Researcher: The target is an acyl dehydratase from Actinomycetes: MRREFSQIGIGDEIEEQSHRPTQVQLFRYSAVTWNSHRIHYDRPYAEKEGYPDVLVQSHLHGAFLTKLCTDWMGEDGRLVRLALRVRRFAVPGDVLVCRGTVVDKAVVDGEGRVTLRLEEVRSDGEVCAPGEAVVAFPLAET

The starting design is a 66-residue minibinder: FSEYIVKSDSDTGLLVLEGDPENDKPITLAQIAIILAIDQGLEKGLSPEESIARLKKRKPQLFKNQ

A model of the two together, with the target as the first chain:
Amino acid sequence: MRREFSQIGIGDEIEEQSHRPTQVQLFRYSAVTWNSHRIHYDRPYAEKEGYPDVLVQSHLHGAFLTKLCTDWMGEDGRLVRLALRVRRFAVPGDVLVCRGTVVDKAVVDGEGRVTLRLEEVRSDGEVCAPGEAVVAFPLAET
Amino acid sequence: FSEYIVKSDSDTGLLVLEGDPENDKPITLAQIAIILAIDQGLEKGLSPEESIARLKKRKPQLFKNQ
């Protein structure tokens, strides 16, 4: 799929995505990122720390929002930067909804740049992670 | 629960957990796409190999610069 800069409008809502992390997914993600923190795989440890279960990695919350952007941008898009703040924990079985809105577009350094306001929301309606991304698109040659 | 910052770096193309690089190794956009595609594919009964093959067809741009 190819997305064109000229057809992107401020206020556009990008197609939302949902994730339901599992303990096995958390295991694989800890392995890929070399994250050995027990809070992510040792439920008795997490419970002693006051949590109801093991925790989704903060980095994995970032991976979900990254996927939202790279799926939306298409084949001609390039992720210039992304940032998020993980403010609330999630546990396996929670449903996390990722959504975004175009809040700015501009031509910068010969390419079209779009700014997305992002959020990841738990099924209880609380925002786990507000975020922002900039995606670049080529301009039509003339 | 403390606030954690996750950022991408345009120079390296990596997703990074700020303040804890030893215990959370940065990974590339392609690696992120692969692991998430494998997770989704396993729920559908797909092998990792089939999930990666479908990802390469859907997002070829992530694999052009190998």

Modeller: All structures and binding effects here are computed rather than measured.

Researcher: Would the binder edit K25N be worth keeping?

Modeller: Not especially; predicted binding barely changes. This loop residue trades packing against target T33 for W34, but keeps its backbone hydrogen bond to T33. That bond needs no particular side chain, which may explain the tolerance. The start remains the incumbent, our best design so far.

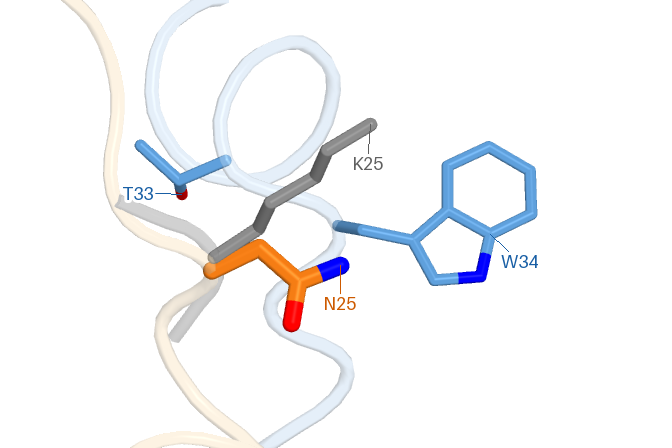
K25N beside target T33 and W34, with the old side chain gray, the new one orange and target residues blue. The close-ups each come from a single predicted structure, whose polar contacts are dashed; only those that persist from model to model count as bonds in the text.

Researcher: Is binding worse or better with I35L?

Modeller: Worse, in the prediction. I35, in the binder's first helix, lies against target R28, Y29 and V32. Leucine misses R28, and neighboring binder L36 loses target A63. The R28 contact also disappears harmlessly with K25N, so altered packing along the helix seems the likelier cause.

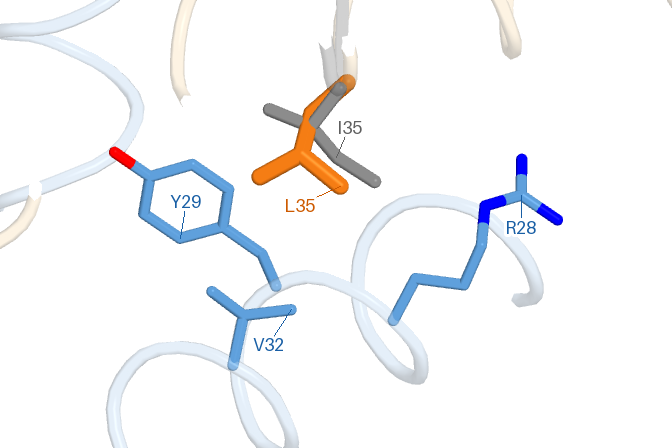
I35L with target R28, Y29 and V32.

Researcher: How does I32Y compare with the incumbent in affinity?

Modeller: It is predicted to fall far short. Binder I32, in the same helix, rests on target A63. The tyrosine variant cannot be placed reliably, so its contacts are unknown. An aromatic ring may simply be too large where the chains approach so closely.

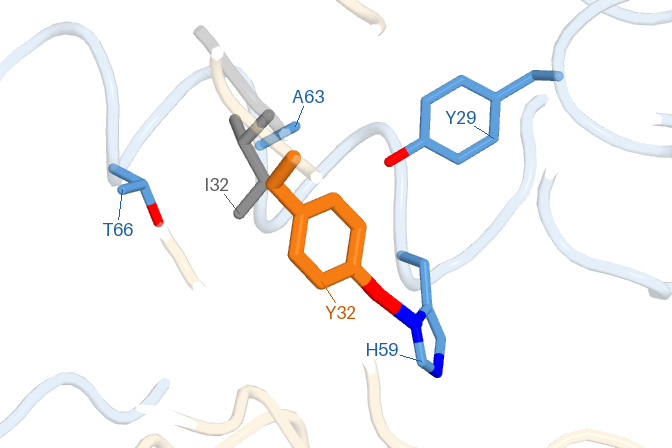
I32Y with target Y29, H59, A63 and T66.

Researcher: Evaluate the effect of Q40R on affinity.

Modeller: There is no discernible effect on computed affinity. Q40, farther along that helix, only grazes target H19 and K67. Arginine hydrogen-bonds to target H19 and the S18 backbone, but such bonds may merely replace ones to water. The start stays the incumbent.

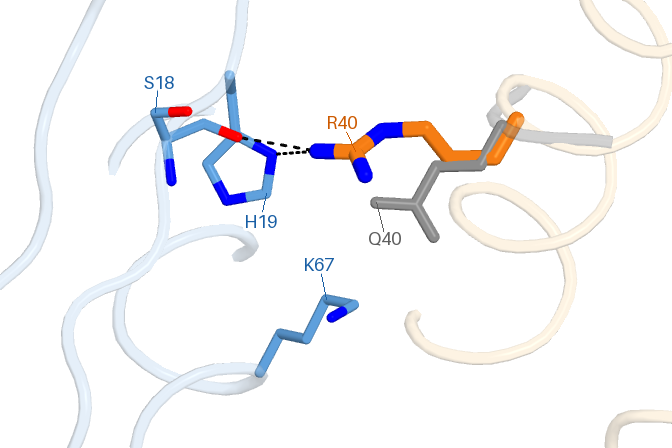
Q40R with target S18, H19 and K67.

Researcher: Does E3I+D24K give the target a stronger partner?

Modeller: Yes, a stronger predicted partner, and the new incumbent. Both edits sit in binder loops. I3 gives up glutamate's salt bridges to target R85 and R87 but still lies against both, plausibly along their hydrocarbon stems. K24 loses aspartate's hydrogen bond to target N35 and its contact with H59, only brushing T33 and W34. These contacts don't explain the gain, and neither edit can be credited alone.

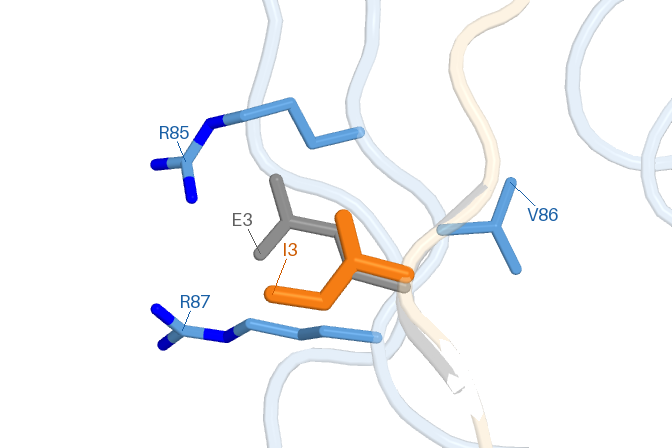
E3I with target R85, V86 and R87.

Researcher: Label L36F as gain, loss or neutral for binding.

Modeller: A large predicted loss. L36, in the binder's first helix, fits against target A63, F64 and K67. Phenylalanine also reaches target L60, but the binder shifts and its F1 leaves target Y51, L55 and R88. Accommodating the ring appears to cost packing elsewhere.

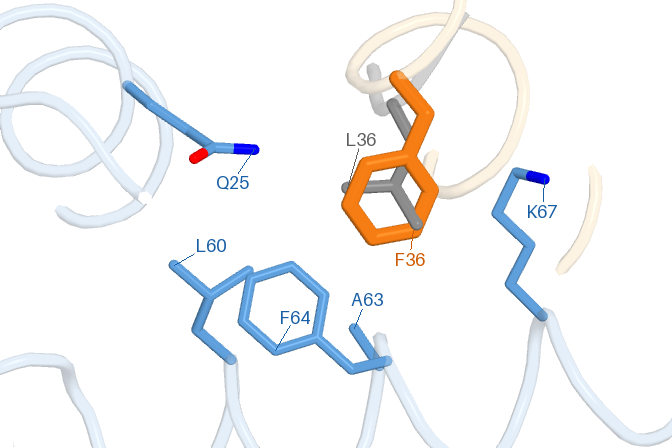
L36F with target L60, A63, F64 and K67.

Researcher: If K24Q+K59Y were adopted, would it be worth keeping?

Modeller: No, modelled binding declines. Loop residue Q24 meets target N35 and H59, where lysine made little contact. In another binder loop, Y59 hydrogen-bonds to target D71 but forfeits lysine's salt bridge there and its hydrogen bond to T70. The binder moves, and its F1 loses target Y51, L55 and V86. The missing charge pair may matter, though the edits aren't separated.

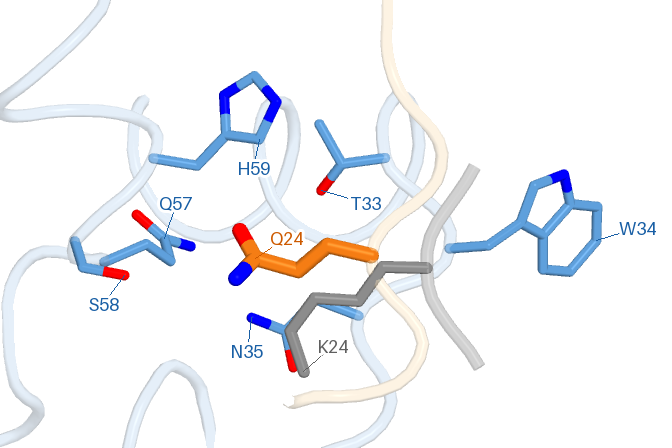
K24Q with target T33, W34, N35 and H59.

Researcher: Is binding worse or better with K24T?

Modeller: Better, by prediction, so T24 joins I3 in the incumbent. Unlike the loosely placed lysine, threonine nestles against target T33 and H59 and hydrogen-bonds to N35. Binder V6, L17 and E22 also gain contacts with target G62, S58 and H37, respectively. A short, neutral polar side chain seems to seat this loop well.

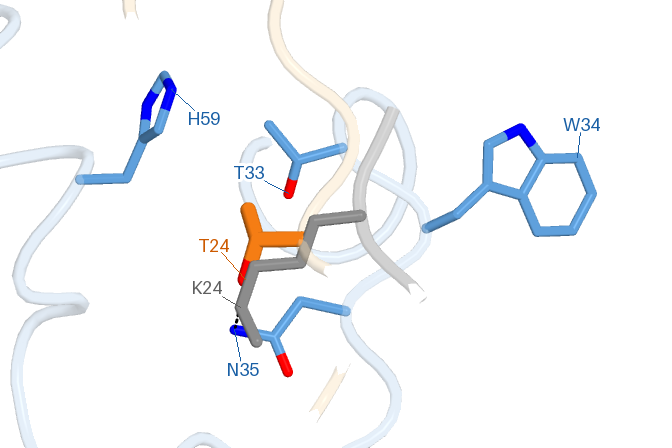
K24T with target T33, W34, N35 and H59.

Researcher: How does S10N+I32L compare with the incumbent?

Modeller: Its expected affinity falls far short. Binder loop residue S10 hydrogen-bonds to target R78 and pairs with the V80 backbone, whereas asparagine holds no lasting contact. In the helix, L32 keeps target A63 and adds T66. Binder F1 loses target Y51, R87 and R88. The detached loop is a plausible cause, but leucine may contribute.

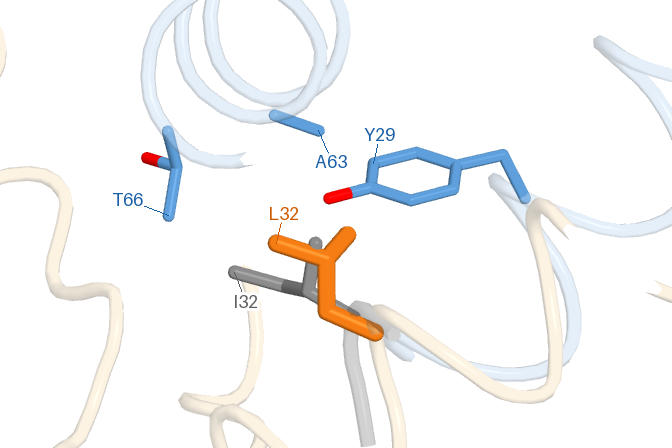
I32L with target Y29, A63 and T66.

Researcher: What does L17Y do to affinity?

Modeller: Predicted affinity decreases sharply. L17, on the binder's second strand, touches target S58. Tyrosine instead lies against target H59 and hydrogen-bonds to its backbone, while the binder shifts and its F1 loses target Y51, R88 and F89. The new bond apparently cannot repay that displacement.

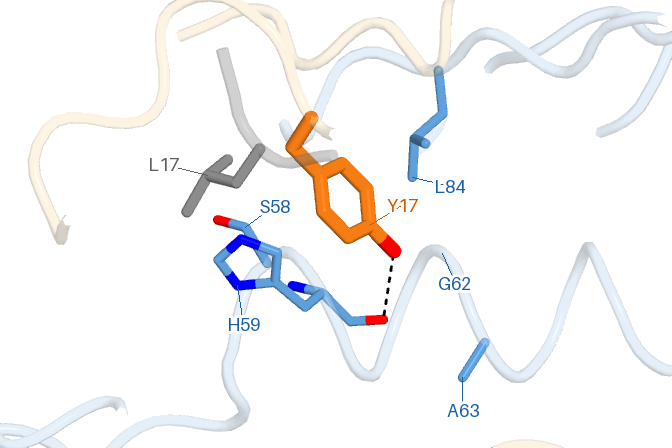
L17Y with target S58, H59, G62, A63 and L84.

Researcher: Does P26S+L29V make a stronger partner?

Modeller: No, a much weaker one in the prediction. Binder loop residue P26 skims target H59, while serine finds no stable contact. In the first helix, the shorter V29 meets target T66 instead of L79. Binder Y4 also loses its backbone bond to target V86. A looser loop or reduced hydrophobic reach could each be responsible.

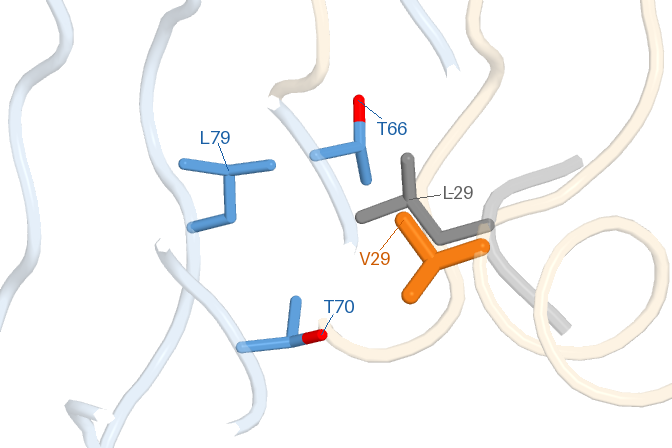
L29V with target T66, T70 and L79.

Researcher: Is Y4F+L17Y a gain, a loss or neutral?

Modeller: A large loss in computed binding. Y4, on the binder's first strand, touches target S58 and pairs with the V86 backbone. F4 pairs with target L84 instead and contacts H59 and G62, while binder Y17 again trades target S58 for H59. Binder S2 and V6 now pair with target V86 and L82, so the strand's register, its alignment with the target strand, slips by two residues. L17Y is damaging alone, leaving the effect of Y4F unresolved.

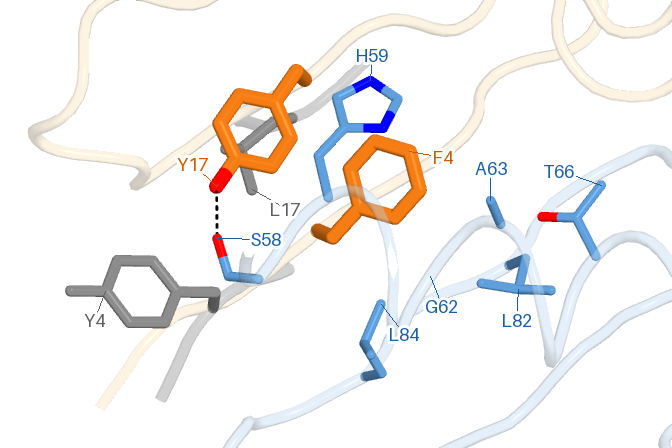
Y4F+L17Y with target S58, H59, G62 and L84, the old binder laid onto the new pose.

Researcher: Would D9S be worth adopting?

Modeller: No, predicted binding declines. D9, on the binder's first strand, has only glancing contact with target V80 and R81, and serine has nothing persistent. Yet binder Y4 and V6 lose their backbone bonds to target V86 and L84. Aspartate may help position the strand indirectly; its own contacts don't explain the result.

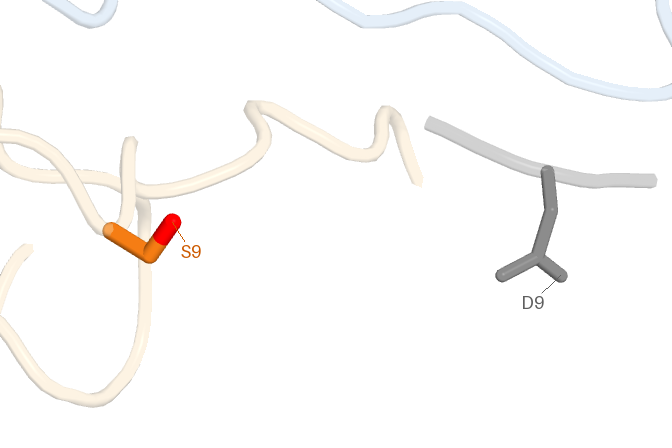
D9S, the old binder laid onto the new pose, with no target residue near enough to draw.

Researcher: Is binding worse or better with S10R?

Modeller: Far worse, as modelled. Arginine loses this loop's hydrogen bonds to target R78 and V80. Binder V6 pairs with target L82, suggesting another slip, and binder F1 loses target Y51, R88 and F89. Repulsion from target R78 is possible, but neutral asparagine also detaches in S10N+I32L, so serine's small size and hydroxyl may matter more.

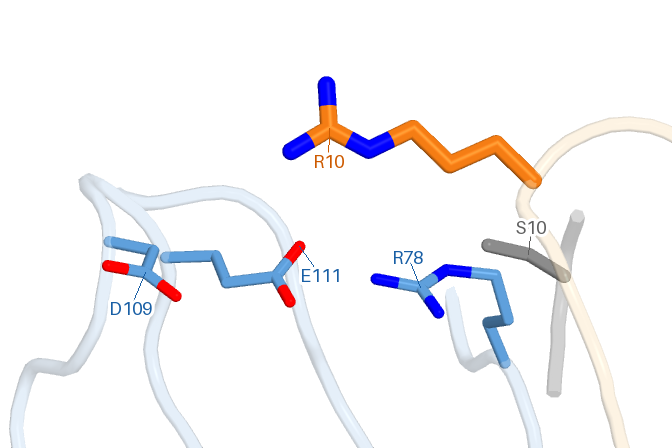
S10R with target R78, D109 and E111, the old binder laid onto the new pose.

Researcher: How does P26Y measure up to the incumbent?

Modeller: It falls far short in predicted affinity. Proline's faint contact with target H59 goes, and tyrosine settles on nothing. The binder shifts, taking its F1 away from target Y51, V86 and R88. Proline probably serves by shaping the loop, which would also fit P26S+L29V.

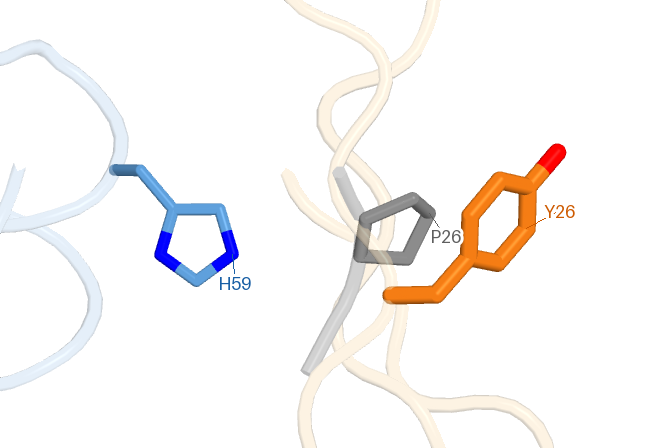
P26Y with target H59.

Researcher: Evaluate the effect of K25F+L36I.

Modeller: Computed affinity decreases greatly. Loop residue F25 retains lysine's packing with target T33 and W34 but loses the backbone bond to T33. Helix residue I36 touches target A63, F64 and K67, just as leucine does. Binder Y4 also comes unpaired from target V86. The tolerated K25N keeps the T33 bond, hinting that it matters, but isoleucine's different branching could also be at fault.

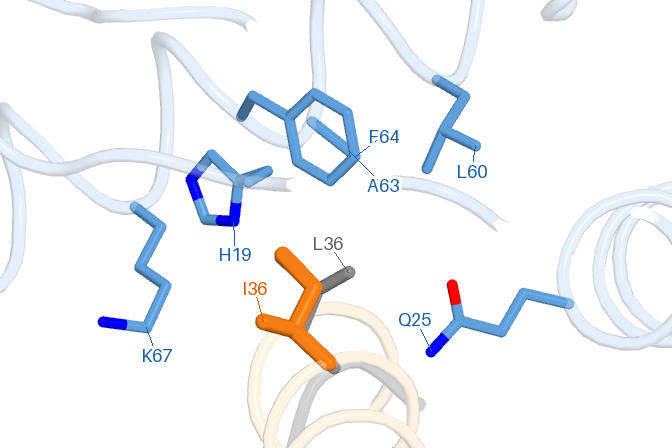
L36I with target L60, A63, F64 and K67.

Researcher: Does V6W give the target a stronger partner?

Modeller: No, it is predicted to be far weaker. V6, on the binder's first strand, sits against target G62 and L84 and pairs with the L84 backbone. Tryptophan adds target H59 and L82, but its backbone pairs with L82, leaving L84 to binder Y4. Binder F1 loses target Y51, V86 and R88. The bulky ring seems to find room by dragging the strand out of register.

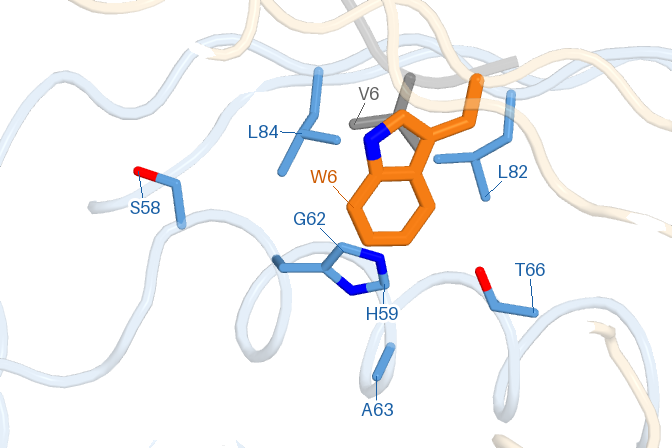
V6W with target H59, G62, L82 and L84, the old binder laid onto the new pose.

Researcher: Label S8Y as gain, loss or neutral.

Modeller: A predicted gain in binding, and it becomes the incumbent. S8, on that same strand, offers only a backbone bond to target L82. Tyrosine preserves it and spreads over target L79, V80 and R81. Binder S10 gains another bond to the target V80 backbone, and binder I32 reaches target T66. Here there appears to be room for a ring to cover more surface without disturbing the pairing.

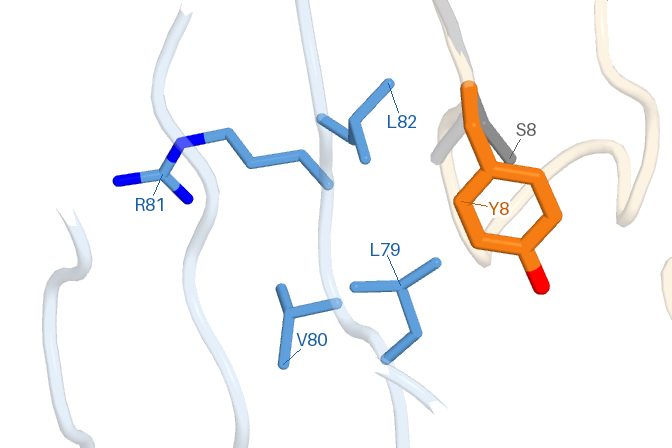
S8Y with target L79, V80, R81 and L82.

Researcher: Would Y4L+I5A be worth keeping?

Modeller: Not especially; expected binding barely changes, so the incumbent stands. On the first strand, L4 loses tyrosine's contact with target S58 but keeps the backbone bond to V86. A5 rests against target R85, where isoleucine only brushed L84 and R85. Binder K59 loses its hydrogen bond to target T70. Backbone pairing may count for more than these side chains, though the edits could offset each other.

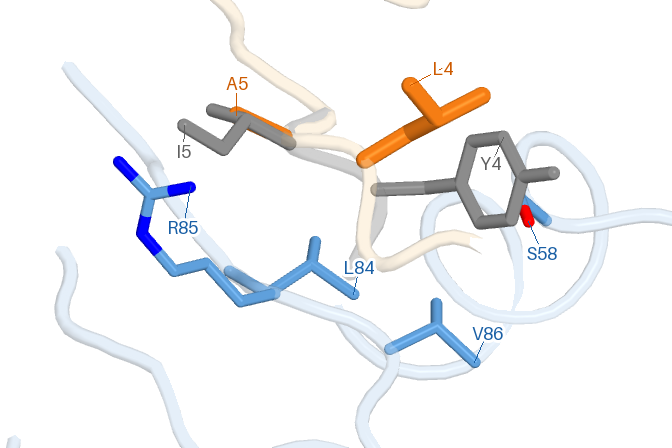
Y4L+I5A with target S58, L84, R85 and V86.

Researcher: Which variant is best overall?

Modeller: The one carrying E3I+S8Y+D24T relative to the start. It is predicted to bind far better than the start, with a confidently modelled interface: FSIYIVKYDSDTGLLVLEGDPENTKPITLAQIAIILAIDQGLEKGLSPEESIARLKKRKPQLFKNQ

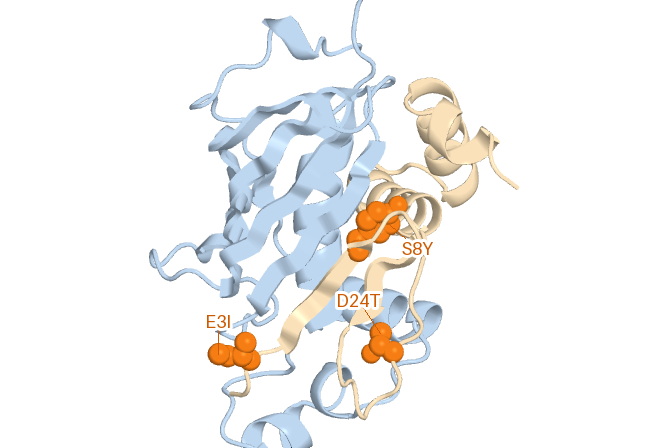
The final complex, target pale blue and binder pale orange, with side chains that differ from the start as orange spheres.

Researcher: What does this target want from a binder?

Modeller: The predictions favor a strand held in register, with binder Y4, V6, Y8 and the following loop's S10 pairing with target V86, L84, L82 and V80. They prefer compact valine at binder position 6, tyrosine's ring at 8 and serine at 10, while 4 and 5 seem more permissive. Binder F1 lies among target Y51 and V86 through F89. It is never edited, but its contacts erode in many poorer variants. Salt bridges from binder position 3 appear dispensable.

In the binder's central loop, they favor threonine at 24 bonding to target N35, a backbone bond from 25 to target T33, and proline at 26. The binder helix does best with its existing aliphatic side chains: L29 on target L79, I32 on A63 and T66, I35 on Y29 and V32, and L36 on F64 and K67. Binder D39 and K59 form salt bridges with target R28 and D71, though neither is varied alone.

The predictions argue against aromatic bulk at binder positions 6, 17, 26, 32 and 36, and against assuming that lightly contacting residues such as D9 are free to change. Added contacts seem to help only when the strand pairing and the overall pose survive.